Shaping a nanobody against an Ensifer nodulation protein

A leucine on one of the target's helices lies where several binder side chains converge, with an aspartate about one turn away. The target is a nodulation protein from Ensifer, possibly just one domain of it, and the binder is a nanobody of 124 residues.

Target sequence: METQSRGGLKNDGLQAALRRFPDKPLRIRQLMLGSESFRGLCEDLALAERALATIDTFEADVREERRREFEELIVSLADELNQFLT

Starting nanobody: QVQLVESGGGLVQPGGSLRLSCAASGFTSSVSAYAWFRQAPGKEREGVSWLFLNMGITTYVDSVKDRFTISRHNANNTVYLQMNMLKPEDTAIYYCAAAVKPKRLSPEASYQYWGQGTQVTVSS

Predicted complex (target, then binder):
Amino acid sequence: METQSRGGLKNDGLQAALRRFPDKPLRIRQLMLGSESFRGLCEDLALAERALATIDTFEADVREERRREFEELIVSLADELNQFLT
Amino acid sequence: QVQLVESGGGLVQPGGSLRLSCAASGFTSSVSAYAWFRQAPGKEREGVSWLFLNMGITTYVDSVKDRFTISRHNANNTVYLQMNMLKPEDTAIYYCAAAVKPKRLSPEASYQYWGQGTQVTVSS
């Protein structure tokens, strides 16, 4: 089981948001400074993306179920992120 | 009938330790995450520690990193929060929470099932 601090995910969350919305870098940085909700959303997105990126570390009998779960979560998180930025 | 029952709270001196337990029962769907939240007097409830079972990840709010450890024992379906080096600012009601198929990971809105809470008081 991997262990992380929520604060240790700040850079990962920022990069996740910038990758998905590269045309709004100033707004993303403003929200990272001013919104705990936005920071948490970006950090959650980074966690879900990392889980998907390491899908091959999961047991074969659950791997496809986990892949679908993480993909659905990422879609939901990205949709919320878009709502913050538009 | 889903139940989360916390125990292990109490009064402890600064620098002391406590272990909270959360006995989980009655789930018909797989739990994807357990978390501990806390609410100090006059403050909003805040997340403390998360166990994302399906991702294989634990995370902690910065203020408790390296002092608190979340864990789960599959045999008795009990989630624990080991709290070491306790400080007066850790004084709060601690809640166990569980999520089944959440749309978010960290915020309390992602958690559908909640215990009644157990009081932790850190005082000289």

Every structure here, and every verdict on whether binding rises, falls or holds, comes from computation rather than measurement. Numbering runs sequentially along each chain and follows no antibody scheme.

That leucine is the target's Leu47, and the aspartate is Asp44. In the starting design, the binder's CDR2 and CDR3 meet over Leu47, with CDR3 also bonding to Asp44. The binder's Gly56, Thr58 and Tyr60 pair backbone to backbone with the target's N-terminal stretch at Glu2, Gln4 and Arg6. Each mutation is made in the running best, initially this starting design.

Can you tell me whether I57Y improves or worsens binding? It is predicted to worsen it greatly. The binder's Ile57, in CDR2, rests against the target's Leu47, but the tyrosine design finds no reliable docking position, so there are no new contacts to inspect. A large ring may be hard to fit so near the paired backbones.

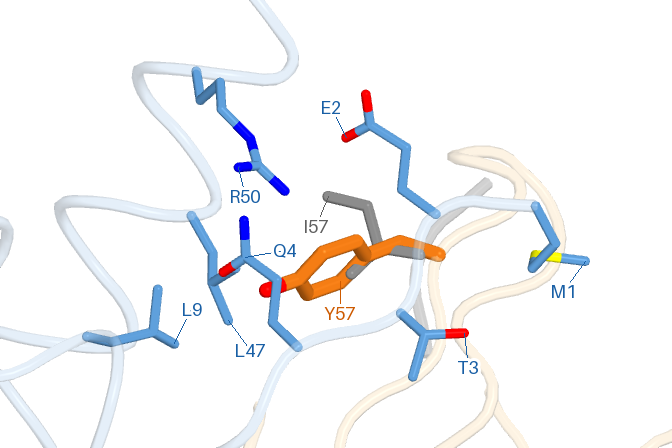
I57Y overlaid on the starting pose near the target's Gln4, Leu47 and Arg50, with the old side chain gray, the new one orange and target residues blue. These views use one predicted model apiece and draw its polar contacts as dashes; the description keeps to bonds found in a majority of the models.

Is it true, as a colleague might suppose, that L105K binds more poorly than the running best? Yes, far more poorly, by prediction. The binder's Leu105, in CDR3, lies against the target's Asp44, Leu47 and Leu73, and its backbone hydrogen-bonds to Asp44. With lysine, the model cannot place the binder with confidence. A positive charge looks attractive beside an aspartate, but probably suits the neighbouring leucines poorly.

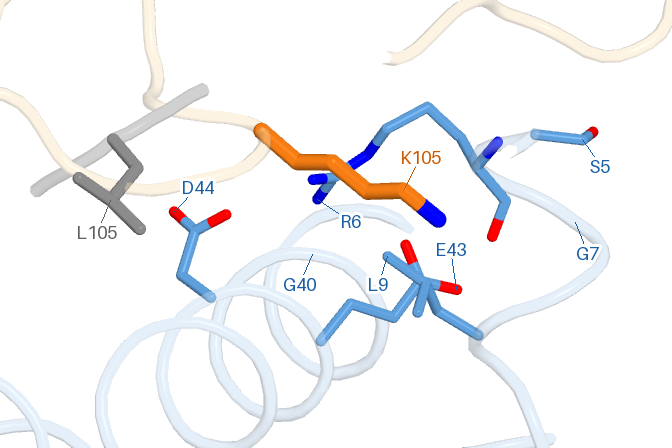
L105K overlaid on the starting pose near the target's Arg6, Glu43 and Asp44.

Would A109S hurt the binder's grip? No, it is predicted to improve it greatly, and this design becomes the running best. Neither alanine nor serine at this CDR3 position makes lasting contact with the target. Elsewhere, the backbone of the binder's Lys103 gains a hydrogen bond to the target's Ser76, while the binder's Arg104 loses its salt bridge to Asp44. The added hydroxyl may influence the loop's shape, but the contacts do not explain so large a gain.

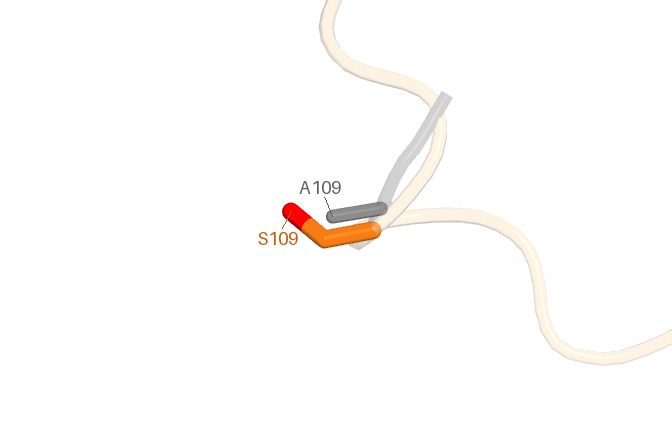
A109S, with no target residue close enough to be drawn.

Tell me plainly whether F52I helps or harms. It harms predicted binding. In the running best, Phe52 of CDR2 only grazes the target's Arg6 and Leu47, and isoleucine grazes Leu47 alone. Other contacts rearrange, and the binder's Leu105 comes off Leu47. The ring may support its neighbours more than its own light contact suggests.

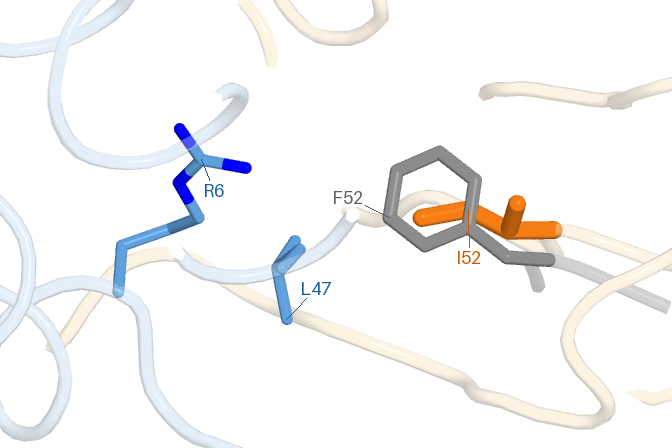
F52I beside the target's Arg6 and Leu47.

Does M55L compromise binding? No, predicted binding is intact, though no better, so methionine stays. The binder's Met55, in CDR2, covers the target's Ala48, Ala51 and Phe70. Leucine keeps Phe70 and exchanges the alanines for Leu47. This nonpolar patch seems to accept either side chain.

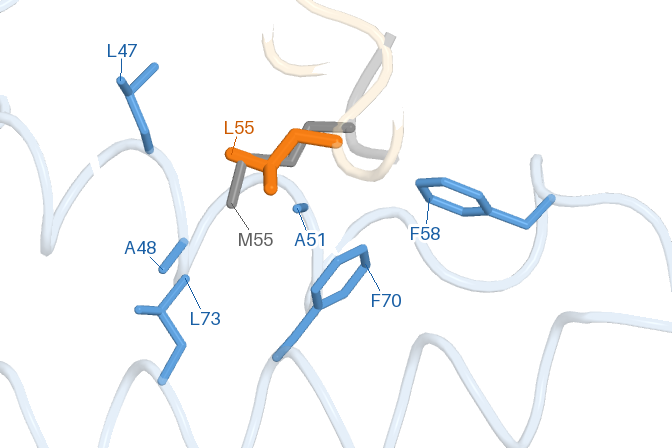
M55L among the target's Leu47, Ala48, Ala51 and Phe70.

Would you say that F52W binds more tightly or more loosely than the running best? More loosely, according to the model. Tryptophan settles against the target's Leu47, which phenylalanine only brushes, so the contacts do not account for the loss. With both a smaller and a larger replacement falling short, phenylalanine may simply fit the space best.

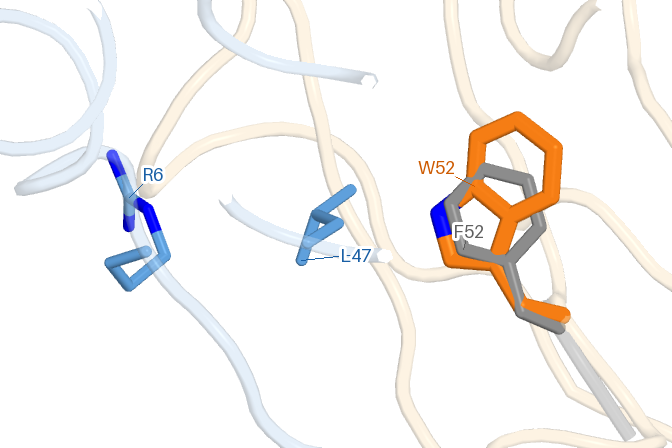
F52W beside the target's Arg6 and Leu47.

Can you tell whether I57L improves binding or worsens it? The prediction is much worse. Leucine keeps isoleucine's contact with the target's Leu47 and adds Arg50 and Ala51. However, the binder's Leu51 and Thr58 leave the target's Met1, and its Trp50 leaves Arg6. Isoleucine branches at the beta carbon, which favors an extended backbone, so moving the branch may unsettle the segment that lies along the target's N-terminus.

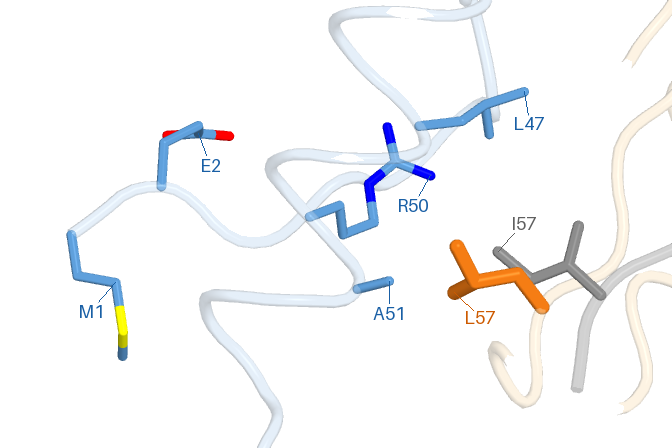
I57L near the target's Met1, Leu47, Arg50 and Ala51.

Would a colleague be right to think that I57R binds more poorly than the running best? Yes, the computed loss is large. Where isoleucine meets the target's Leu47, arginine lies against the target's Arg50 instead, bringing positive charges together. The binder's Asp62 also loses its hydrogen bond to the backbone of the target's Gly7. Repulsion probably adds to the cost of giving up isoleucine's shape.

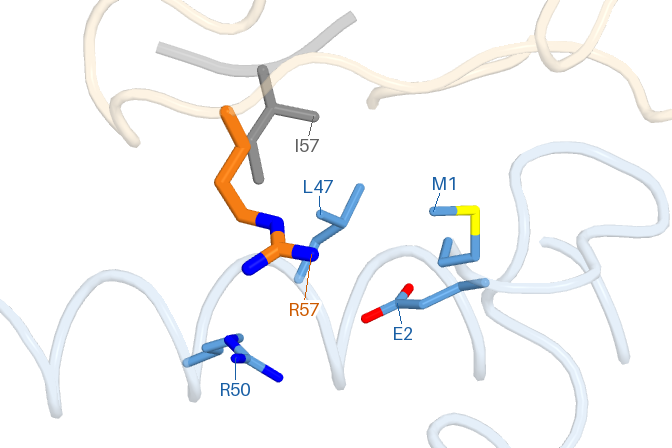
I57R near the target's Glu2, Leu47 and Arg50.

Would S106L weaken the binder's hold? No, it is expected to strengthen it, and this design, which also carries A109S, becomes the running best. Ser106 of CDR3 hydrogen-bonds to the target's Arg6 and Asp44. Leucine gives up those side-chain bonds, keeps the backbone bond to Asp44, and nestles against Arg6, Glu43 and Leu47. The binder's Ile57 also gains contact with the target's Gln4, Arg50 and Ala51, although a few contacts elsewhere disappear. Charged side chains have nonpolar stems, and covering these together with Leu47 plausibly outweighs the lost hydrogen bonds.

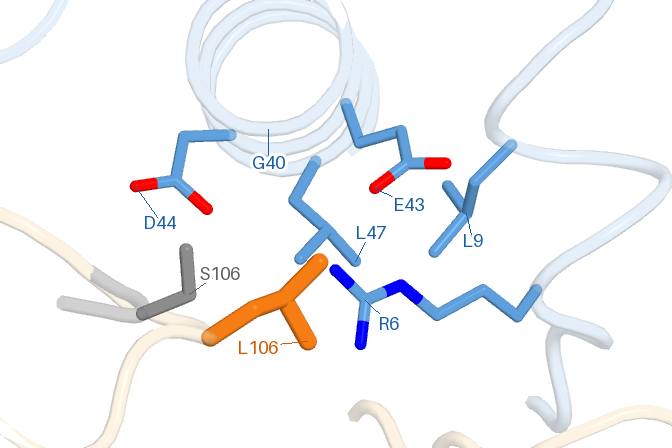
S106L among the target's Arg6, Glu43, Asp44 and Leu47.

Plainly put, does L105I help or harm? It harms predicted binding severely. Isoleucine retains all of leucine's partners on the target, Asp44, Leu47 and Leu73, and adds Ala48. Yet the binder shifts position, its Trp50 and Leu51 leave the target's Arg6 and Met1, and its Asn54 loses a hydrogen bond to Arg66. Being nonpolar is apparently not enough here: leucine's particular shape may set how the whole binder sits.

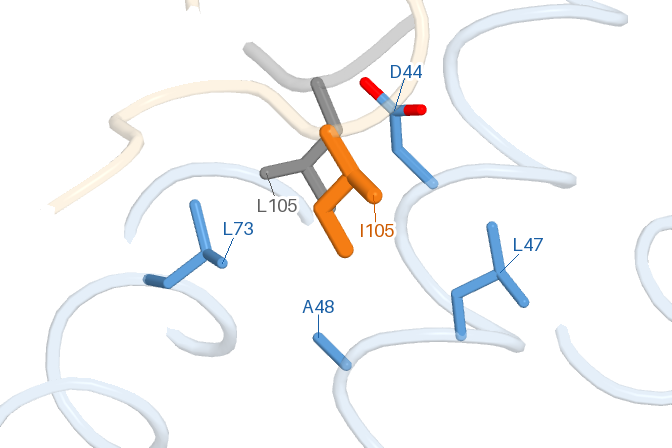
L105I among the target's Asp44, Leu47, Ala48 and Leu73.

Tell me, does I57V compromise binding? Yes, in the model it does, though less drastically than the earlier replacements here. Ile57 now lies against the target's Gln4, Leu47, Arg50 and Ala51, whereas valine only skims Met1, Glu2, Gln4 and Leu47. The binder's Tyr60 also loses its backbone pairing with Gln4. Valine keeps the beta branch, which may soften the loss, but seems too short to fill the space.

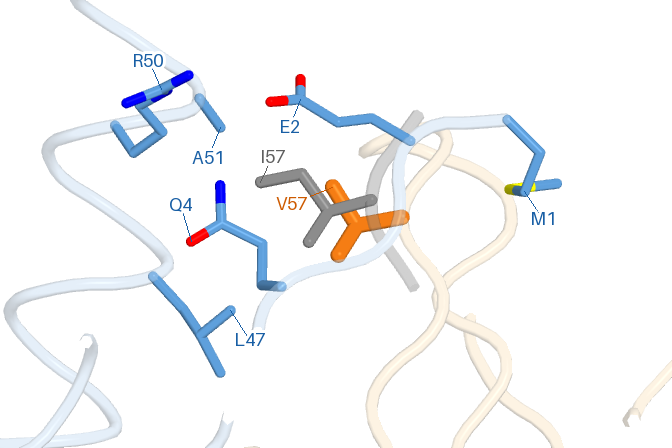
I57V near the target's Gln4, Leu47, Arg50 and Ala51.

Does L106R bind more tightly or more loosely than the running best? Far more loosely, the computation says. Arginine forms salt bridges with the target's Glu43 and Asp44 and a hydrogen bond to the backbone of Gly40. But it abandons leucine's contact with Leu47 and puts a positive charge near the target's Arg6. The new bonds apparently cannot repay those costs.

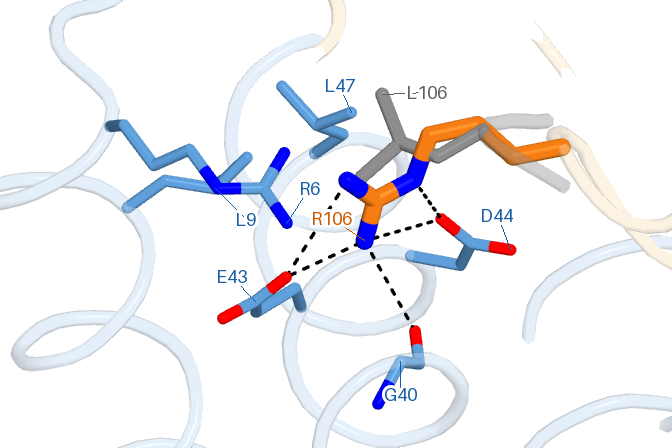
L106R among the target's Arg6, Gly40, Glu43 and Asp44.

Can you tell me if L106Q makes binding better or worse? Much worse, as modelled. Glutamine hydrogen-bonds to the target's Glu43 and Asp44 but no longer covers Arg6 or Leu47, and the binder's Ile57 draws away from Arg50 and Ala51. Since glutamine is neutral, charge repulsion cannot be the whole story at this position. Lost nonpolar packing is the likelier common thread.

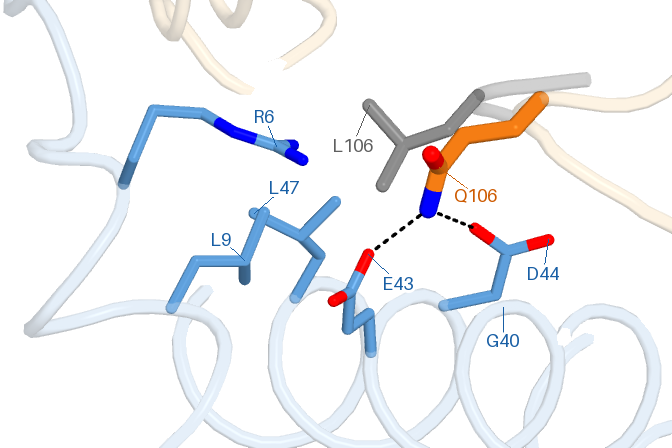
L106Q among the target's Arg6, Glu43, Asp44 and Leu47.

Is it true, as a colleague might guess, that L106Y binds more poorly than the running best? Yes, by a wide predicted margin. Tyrosine keeps contact with the target's Arg6 and Leu47 and reaches Leu9, but loses Glu43 and the backbone hydrogen bond to Asp44. The binder's Arg104 also loses its bond to the backbone of the target's Gly40. The ring may be too bulky to let CDR3 sit close against the helix.

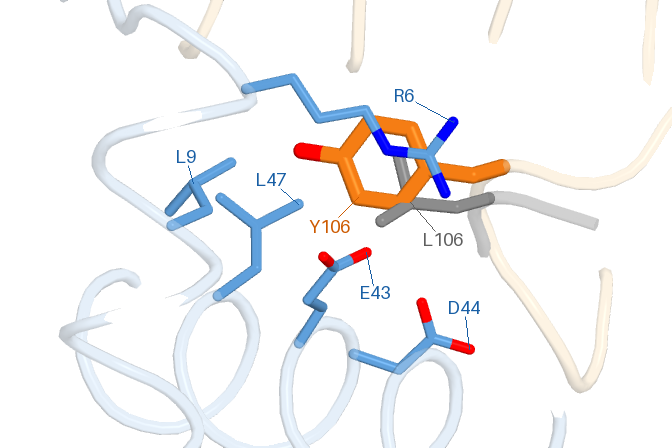
L106Y among the target's Arg6, Leu9, Asp44 and Leu47.

Would P107G loosen the binder's grip? No, predicted binding holds steady, and with nothing gained, proline stays. Pro107 of CDR3 only brushes the target's Asp44, and glycine makes no persistent contact. Proline's rigidity seems dispensable here.

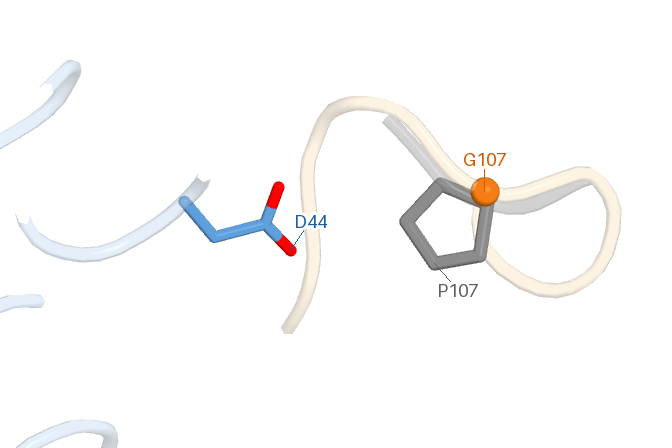
P107G near the target's Asp44.

Tell me plainly, does R104Q help or harm binding? It does great predicted harm. In the running best, Arg104 of CDR3 forms a salt bridge with the target's Asp44, hydrogen-bonds to the backbone of Gly40 and lies against Leu41. Glutamine makes only glancing contact with Ser37, Gly40 and Asp44. The binder moves, and its Trp50, Leu51 and Asn54 lose contacts with the target. Arginine's reach and charge probably anchor the loop together.

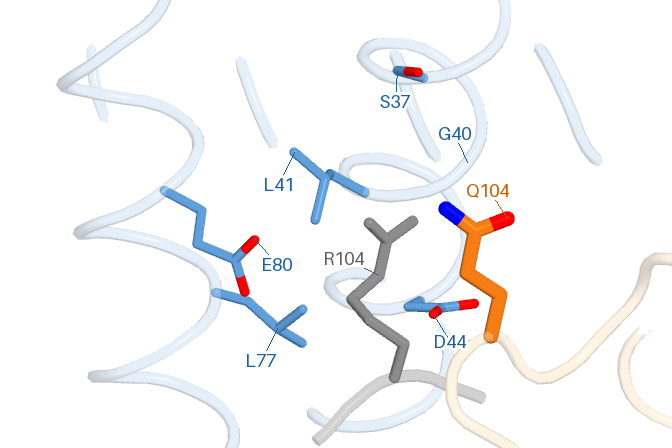
R104Q near the target's Ser37, Gly40, Leu41 and Asp44.

Tell me if P107L compromises binding. It does not: the prediction is about level, so proline again stays. Leucine loses proline's faint touch on the target's Asp44 and finds no stable partner of its own. Contacts elsewhere reshuffle without net benefit, consistent with a position at the edge of the interface.

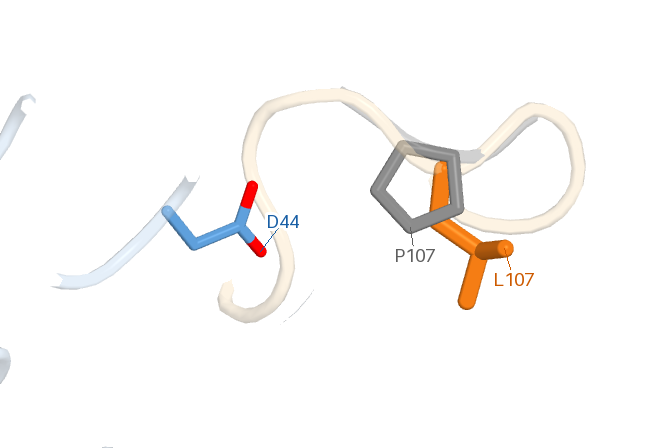
P107L near the target's Asp44.

The best design overall is S106L/A109S. Its modelled interface is confident, and it is predicted to bind far better than the starting nanobody.

Final nanobody: QVQLVESGGGLVQPGGSLRLSCAASGFTSSVSAYAWFRQAPGKEREGVSWLFLNMGITTYVDSVKDRFTISRHNANNTVYLQMNMLKPEDTAIYYCAAAVKPKRLLPESSYQYWGQGTQVTVSS

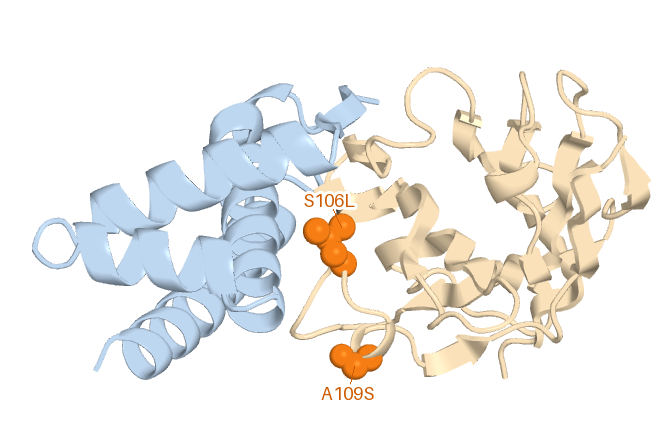
The whole final complex, with the target pale blue, the binder pale orange, and the side chains changed by S106L/A109S as orange spheres.

So what does this target want? The predictions favor closely fitted nonpolar side chains around its Leu47: on the binder, isoleucine at 57, leucine at 105 and 106, and phenylalanine at 52. They favor arginine at binder position 104, facing the target's Asp44, with the backbone of 105 and 106 bonded to that same aspartate. The binder's Gly56, Thr58 and Tyr60, never mutated here, keep their backbone pairing with the target's N-terminal stretch. Serine is favored at binder position 109 for reasons the contacts leave open, while 55 accepts methionine or leucine and 107 tolerates glycine or leucine.

The predictions disfavor tyrosine at binder positions 57 and 106, positive charge at 57, 105 and 106, and exchanging the leucine at 106 for polar bonds. They also warn against treating leucine and isoleucine as interchangeable: at both 57 and 105, the swap adds local contacts yet sharply lowers predicted binding.